A binder for this site on an ArsR family transcriptional regulator from Actinomycetes had to satisfy two kinds of chemistry at once. The largely helical surface offered leucines, a methionine and a tryptophan to bury, right beside polar and acidic groups that are costly to take out of water.

The target sequence was: MIAELEVLSALSDPTRWELLNEIADRGGSTATVLAVGRPVSRQAVVKHLGVLERAGLVTGRRAGREMRYVVRAERLDQTARWMAEAASRWDARLATIKELAENPDA

The starting binder, a nanobody numbered sequentially along its chain, was: EVQLVESGGGLVKPGGSLRLSCAASGFTISILLMAWFRQAPGKEREFVSAIAIFGYTRYADSVKGRFTISRDNAKNSLYLQMNSLRAEDTAVYYCAASNSPIGSFKESSYSVWGQGTLVTVSS

Structure prediction before any mutation:
């Protein structure tokens, strides 16, 4: 599976996207902090962080007795560019179809 | 070149509704992190709502249940449906786009901004 598809797979769960955003917004976080106010257990958060880490989206570093996770932007940026290129080709095709429909003599 | 243009602001009575639009040109918004911010007179610009890849959304607590963010990829446009408007919603509303797929609450994550559209909620 190519790296971009691994990232998209990791982000196809809304809980993981929310966790990733919260880690970014805080400049890093722990499973304990991330679990506060969520309908999922700390253990479930740890599992989600594992999925994010395997996809290259976060990196864990020891901070005292806990693991602190920070976002790694490299694969996110690569994936965003890959998707933007695909979307641009699709938009160009739709614009051509619209032009032909509106100007049939062209 | 790269531009965001807001429209749909106006005067509305409390309890009313407005729909804001934001047309993007020079770039495609379909997978970007897009957001609405607002700035009331004498206050700092604050986060209202964001929409991201896969259609995931976030809302400020003050607008949850009343506002709905959406986008139309075919029209390359972002929308904010504002229902049950209150006097405290009076502000200039800004559309913003980010190259980062995350960081939705932070104004500094957004690199492209519209000029804003005024919403006034008054009796």
């Amino acid at each position: 599976m190519i790296a971009e598809l691994e990232v998209l797979s990791a982000l196809s769960d809304p809980t993981r996207w929310e966790l990733l955003n919260e880690i970014a917004d805080r400049g890093g976080s722990t499973a304990t902090v991330l679990a506060v106010g969520r309908p999922v257990s700390r253990q479930a958060v740890v599992k989600h962080l594992g999925v994010l880490e395997r996809a290259g989206l976060v990196t864990g570093r020891r901070a005292g007795r806990e693991m602190r996770y920070v976002v790694r932007a490299e694969r996110l940026d690569q994936t965003a560019r890959w998707m933007a290129e695909a979307a641009s080709r699709w938009d160009a095709r739709l614009a051509t179809i619209k032009e032909l429909a509106e100007n049939p003599d062209a | 070149e790269v531009q965001l243009v807001e429209s749909g602001g106006g005067l509305v009575k409390p309890g009313g509704s407005l729909r804001l639009s934001c047309a993007a040109s020079g770039f495609t918004i379909s997978i970007l992190l897009m957001a609405w911010f607002r700035q009331a007179p004498g206050k700092e610009r604050e986060f209202v709502s964001a929409i991201a890849i896969f259609g995931y959304t976030r809302y400020a607590d003050s607008v949850k249940g009343r506002f709905t963010i959406s986008r139309d990829n075919a029209k390359n446009s972002l929308y904010l449906q504002m229902n049950s408007l209150r006097a405290e919603d009076t502000a200039v509303y800004y559309c913003a786009a980010s190259n980062s797929p995350i960081g939705s609450f932070k104004e500094s994550s957004y690199s492209v901004w519209g000029q804003g559209t005024l919403v006034t909620v008054s009796s």

All structures and outcomes here were computed, not measured. In the starting model, the binder's CDR2 lay across the target from Leu8 to Asp25, CDR3 reached target Leu20, Asn21 and Leu76, and CDR1 met target Met83. Each design was built on the best design so far, and its swaps were kept only if it ranked higher.

The design with methionine in place of Phe54, phenylalanine in place of Tyr56 and tyrosine in place of Thr57 looked like a worse binder than the start in the prediction. In CDR2, Phe54 had rested on target Leu8 and Leu11, Tyr56 had hydrogen-bonded to the target backbone while covering its Pro14 and Trp17, and Thr57 had been peripheral. No reliable pose emerged, and the three effects could not be separated.

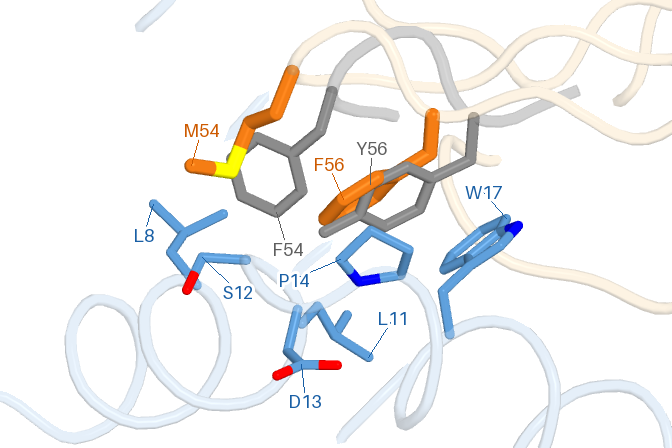
Phenylalanine in place of Tyr56 and methionine in place of Phe54, with old side chains gray, new ones orange and target residues, including Leu8, Leu11 and Trp17, blue. Throughout, dashed lines are the polar contacts of just the one model drawn; a bond that most other predictions lack is treated as absent in the text.

With tyrosine in place of Phe54, lysine in place of Thr57 and asparagine in place of Gly103, predicted binding was sharply down. The backbone of Gly103, in CDR3, had hydrogen-bonded to target Asn21. The new pose was uncertain, but a side chain there could have strained the loop, and the Tyr54 hydroxyl may have suited the target's leucines poorly.

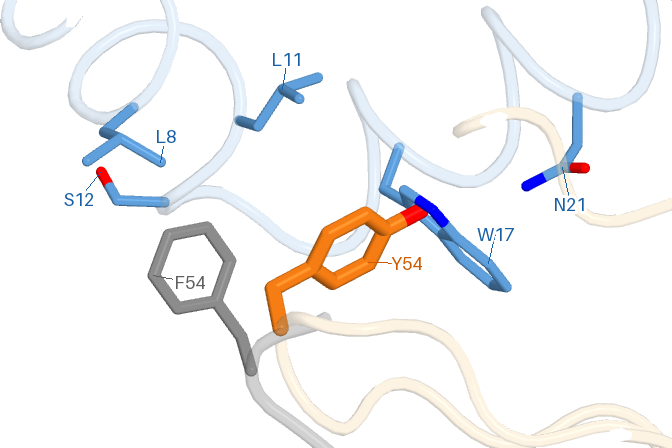
Tyrosine in place of Phe54, laid onto the earlier pose near target Leu8, Leu11 and Ser12.

Modelling suggested that asparagine in place of Pro101, asparagine in place of Gly103 and aspartate in place of Ser104 severely hindered recognition. Pro101 had leaned on target Leu76, while Ser104 only grazed target Asn21. The binder could not be placed with confidence. A polar amide facing leucine was one plausible cost, and losing the glycine another.

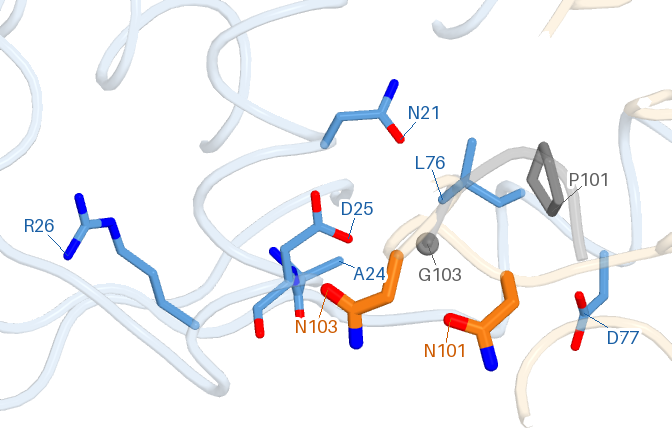
Asparagines in place of Pro101 and Gly103, overlaid on the earlier pose beside target Asn21 and Leu76.

The binder bearing phenylalanine in place of Pro101 and methionine in place of Ile102 was predicted to stick less well than the start. Ile102 had nestled among target Leu20, Asn21, Val71 and Leu76. Both swaps kept this part of CDR3 hydrophobic, yet no dependable pose resulted, suggesting that shape mattered as well as greasiness.

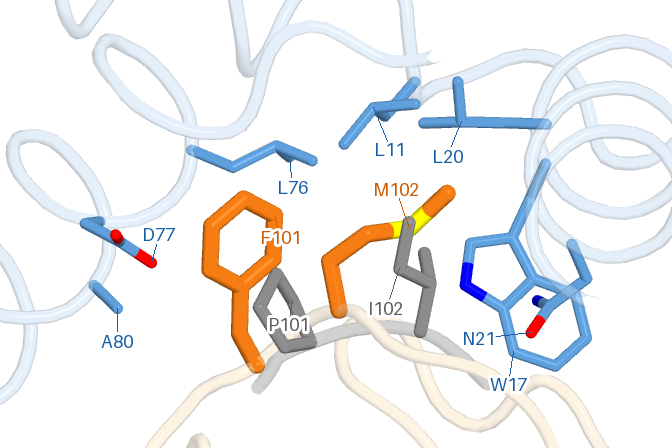
Phenylalanine in place of Pro101 and methionine in place of Ile102, set on the earlier pose near target Leu20 and Leu76.

The design with glutamate in place of Thr28 and threonine in place of Arg58 looked like a far worse binder in the model. Arg58 had lain along target Trp17 and Asn21 and formed salt bridges with target Glu18 and Asp25; Thr28, in CDR1, had skimmed target Ala87 and Asp91. The new geometry was unresolved, but removing a positive charge and adding a negative one probably suited this acidic surface badly.

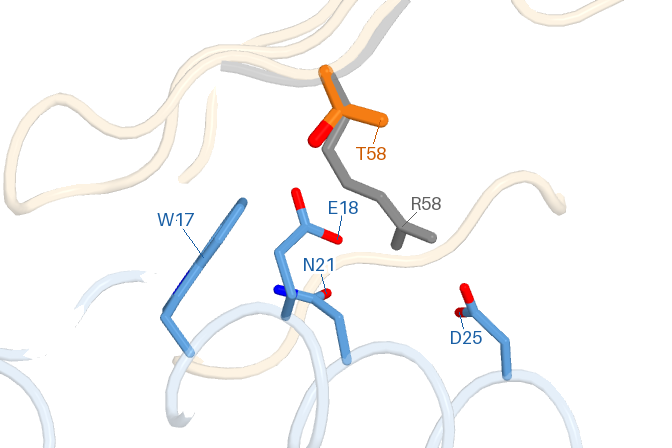
Threonine in place of Arg58, laid onto the earlier pose with target Trp17, Glu18, Asn21 and Asp25.

For phenylalanine in place of Tyr56 alone, predicted binding was up, making this the best design so far. Removing the hydroxyl cost the hydrogen bonds to the backbone of target Leu11 and Ser12, but the ring kept target Pro14 and Trp17 and settled against Ser12 and Asp13. Seating the ring apparently counted for more than those bonds. Elsewhere, binder Ile31 moved from target Met83 to Ala86 and Ala87, and binder Asn99 met target Ala80.

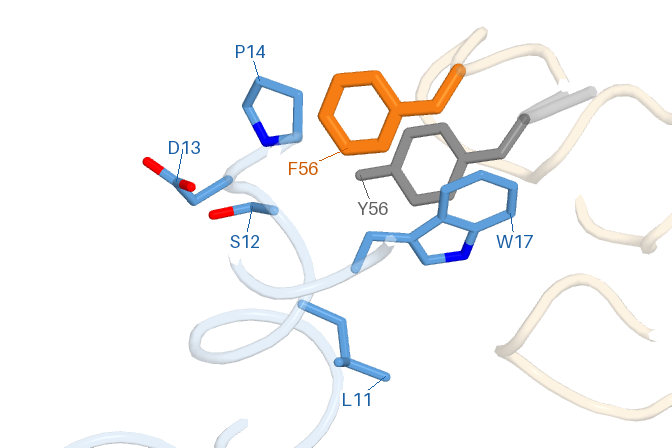
Phenylalanine in place of Tyr56 beside target Leu11, Ser12, Asp13, Pro14 and Trp17.

The calculation suggested that methionine in place of Phe27 and proline in place of Arg58 greatly hindered recognition relative to the Phe56 design. The Phe27 backbone had hydrogen-bonded to target Asp91, and Arg58 had still paired with target Asp25. No trustworthy pose was found. Proline offers neither arginine's reach nor its charge, and may also have distorted the strand.

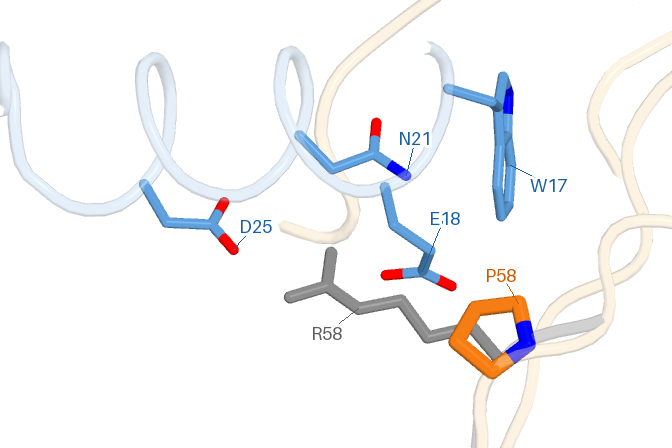
Proline in place of Arg58, superposed on the earlier pose near target Trp17, Asn21 and Asp25.

The binder bearing leucine in place of Pro101, leucine in place of Ile102 and threonine in place of Phe105 was expected to stick far better, and became the best design so far. Leu101 kept the proline's contacts with target Leu11, Leu76 and Thr79 and its backbone hydrogen bond to target Trp17, while exchanging target Met83 for Leu8. Leu102 added target Asn21 to Leu20 and Leu76, whereas Thr105 scarcely reached target Asp25, where the phenylalanine had rested. Binder Ile31 returned to target Met83, and binder Asn99 eased away from target Ala80. A closer fit of leucine against leucine seemed a likely explanation, though no swap was isolated.

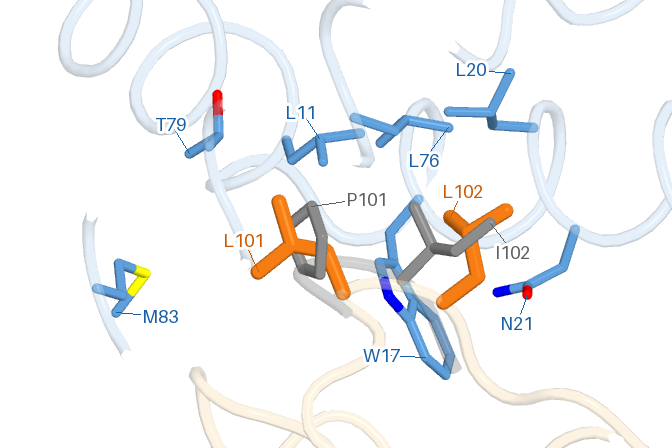
Leucines in place of Pro101 and Ile102 among target Leu11, Trp17, Leu20 and Leu76.

The design with alanine in place of Ile31, leucine in place of Ile53 and phenylalanine in place of Leu101 was modelled as a much poorer binder than that new best. Both isoleucines had pressed on target Met83. With the pose in doubt, thinner cover of that methionine and crowding by the new ring were both possible causes.

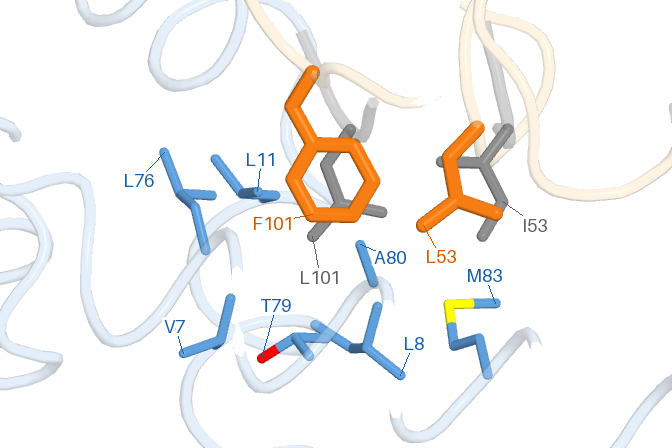
Phenylalanine in place of Leu101 and leucine in place of Ile53 near target Leu11, Leu76 and Met83.

With arginine in place of Asn99 and serine in place of Thr105, computed binding was down. Arg99 only brushed target Ala80, much as the asparagine had, while Ser105 gained hydrogen bonds to target Asp25 through both backbone and side chain. These contacts did not explain the loss.

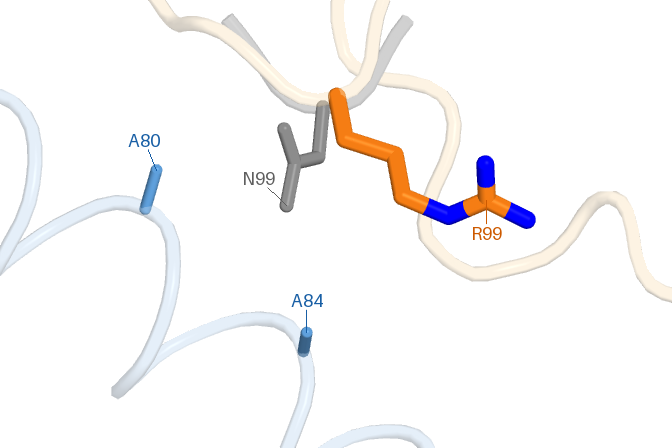
Arginine in place of Asn99 beside target Ala80 and Ala84.

The model indicated that tyrosine in place of Phe56, tyrosine in place of Gly103 and tryptophan in place of Ser104 strongly hindered recognition. Tyr56 recovered its hydrogen bonds to the target backbone, Tyr103 met target Ala24, Trp104 met target Trp17, and binder Thr28 gained target Ala87 and Trp90. However, the bond from position 103 to target Asn21 disappeared, binder Arg58 came off target Trp17 and Asn21, and binder Leu101 left target Leu11. The bulky CDR3 rings seemed to have displaced better contacts than they made.

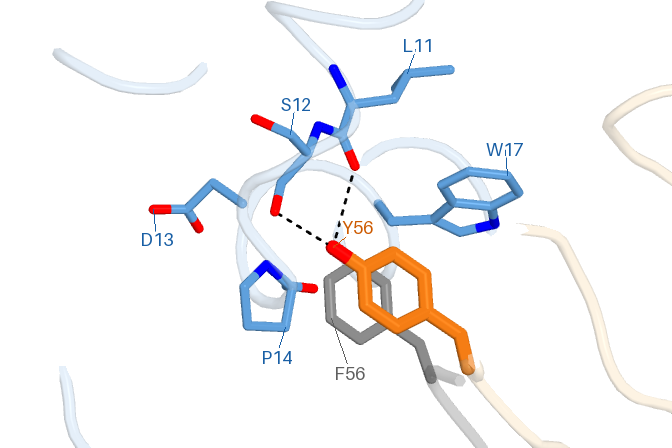
Tyrosine in place of Phe56 with target Leu11, Ser12, Pro14 and Trp17.

The binder bearing only tyrosine in place of Leu101 was predicted to stick far less well than the best design so far. The leucine had fitted among target Leu8, Leu11, Leu76 and Thr79, and the variant found no convincing pose. Here a single swap was responsible, presumably because a rigid ring with a polar tip was ill suited to that largely hydrophobic hollow.

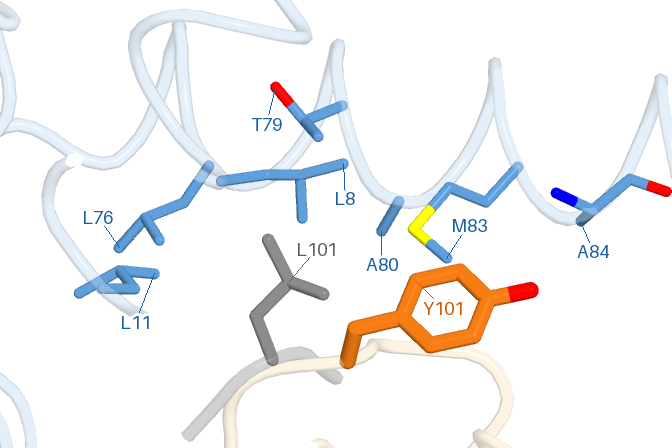
Tyrosine in place of Leu101, laid onto the earlier pose among target Leu8, Leu11, Leu76 and Thr79.

The design with aspartate in place of Phe56, isoleucine in place of Leu101 and threonine in place of Gly103 looked far weaker in the prediction. Its placement was uncertain. Aspartate would have put a charge where a ring had covered target Pro14 and Trp17, and two beta-branched residues may have disturbed the CDR3 backbone that bonded to target Trp17 and Asn21.

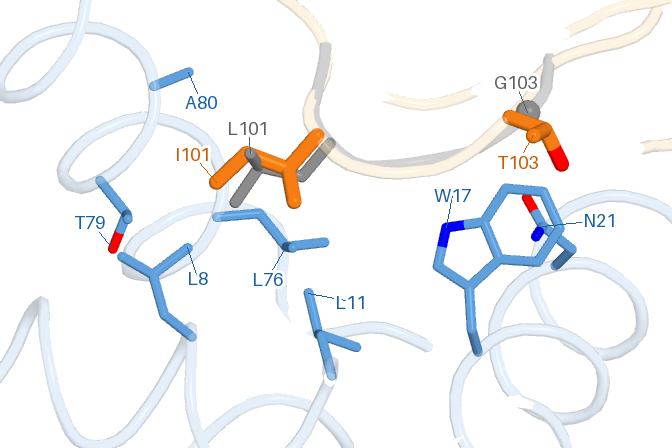
Isoleucine in place of Leu101 and threonine in place of Gly103, overlaid on the earlier pose near target Trp17, Asn21 and Leu76.

For leucine in place of Phe54, leucine in place of Thr57 and glycine in place of Leu102, predicted binding fell steeply. Phe54 had covered target Leu8, Leu11 and Ser12, and Leu102 had spanned target Leu20, Asn21 and Leu76. No clear pose emerged, but both positions lost nonpolar surface, which a leucine at the marginal position 57 was unlikely to repay.

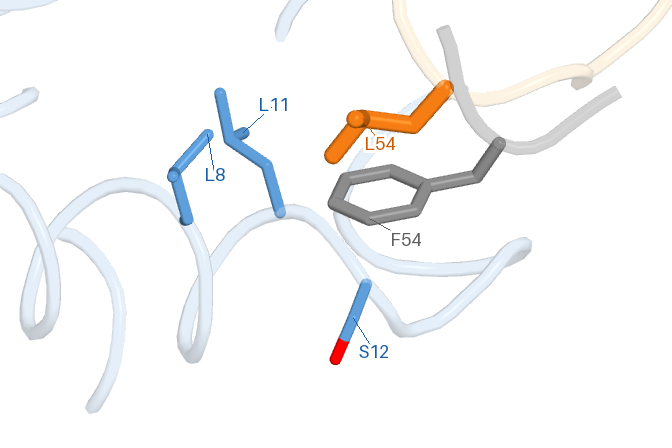
Leucine in place of Phe54, set on the earlier pose beside target Leu8, Leu11 and Ser12.

Modelling suggested that leucine in place of Phe56 and histidine in place of Arg58 badly impaired recognition. The complex was too uncertain to read. Leucine lacks the flat face that had lain against target Pro14 and Trp17, and the shorter, mostly neutral histidine probably could not sustain the salt bridge to target Asp25.

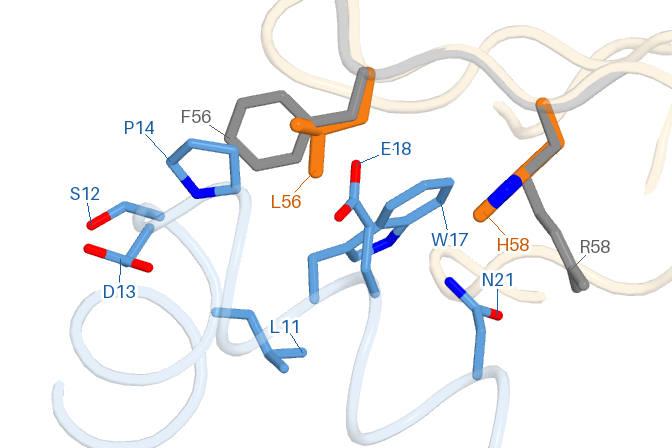
Leucine in place of Phe56 and histidine in place of Arg58, superposed on the earlier pose with target Pro14, Trp17 and Asn21.

The binder bearing leucine in place of Ala52, tryptophan in place of Leu101 and histidine in place of Leu102 was expected to hold on far more weakly. Little Ala52 had sat directly against target Trp17, and both leucines against target Leu76. Every swap added bulk where the surfaces already met, so crowding was plausible, though there was no reliable pose to confirm it.

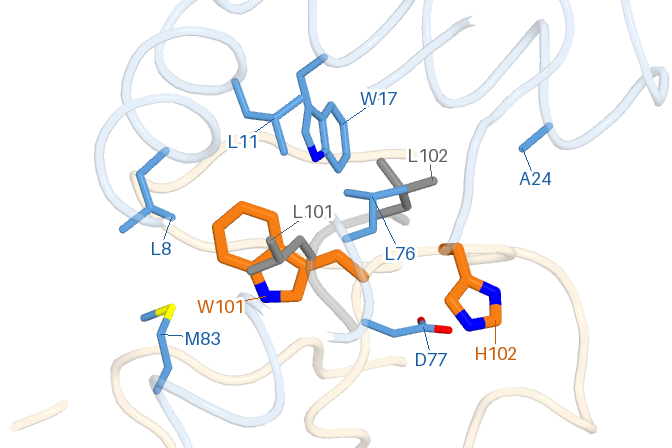
Tryptophan in place of Leu101 and histidine in place of Leu102, laid onto the earlier pose near target Leu11, Trp17 and Leu76.

The design with histidine in place of Phe56 and tyrosine in place of Thr57 looked, in the model, like a better binder than the best design so far, and both swaps were kept. His56 held a ring against target Pro14 and Trp17 and hydrogen-bonded to the backbone of target Leu11. Tyr57, like the threonine, merely grazed target Trp17. Binder Leu32 gained target Ala80 and Met83 as binder Ile31 released the methionine, and binder Asn99 regained target Ala80. A compact ring that also hydrogen-bonds may have helped, but its share could not be separated from that of Tyr57.

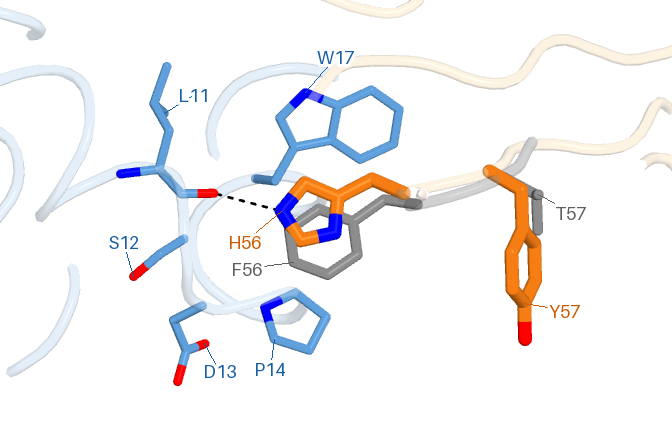
Histidine in place of Phe56 and tyrosine in place of Thr57 near target Leu11, Pro14 and Trp17.

That design, carrying His56, Tyr57, Leu101, Leu102 and Thr105, was the best overall, with a confidently modelled interface and far better predicted binding than the start.

Its sequence was: EVQLVESGGGLVKPGGSLRLSCAASGFTISILLMAWFRQAPGKEREFVSAIAIFGHYRYADSVKGRFTISRDNAKNSLYLQMNSLRAEDTAVYYCAASNSLLGSTKESSYSVWGQGTLVTVSS

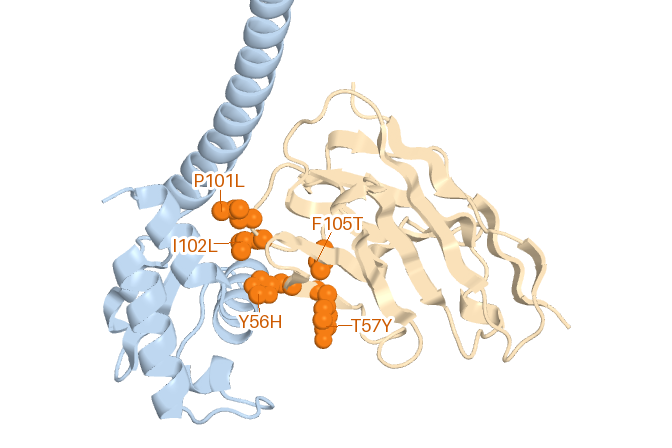
The whole final complex, with the target pale blue, the binder pale orange and side chains that differ from the start as orange spheres.

The predictions favored a binder that surrounded target Trp17 and filled the leucine-rich surface beside it. In CDR3, that meant leucines at 101 and 102 against target Leu11, Leu20 and Leu76, and glycine at 103 with its backbone bonded to target Asn21. In CDR2, it meant a small Ala52 against target Trp17, Phe54 over target Leu8 and Leu11, a histidine or phenylalanine ring at 56, and the long, positive Arg58 reaching target Asp25. Binder Leu32 and Ile53 supplied nonpolar cover for target Met83.

Single swaps argued against tyrosine at binder position 101 and, less strongly, at 56. On the looser evidence of combined swaps, the predictions also disfavored other aromatic or polar residues at 101, side chains at 103, and giving up Phe54, Arg58 or Leu102. Throughout, they tended to reward a snug fit over added bulk or extra hydrogen bonds.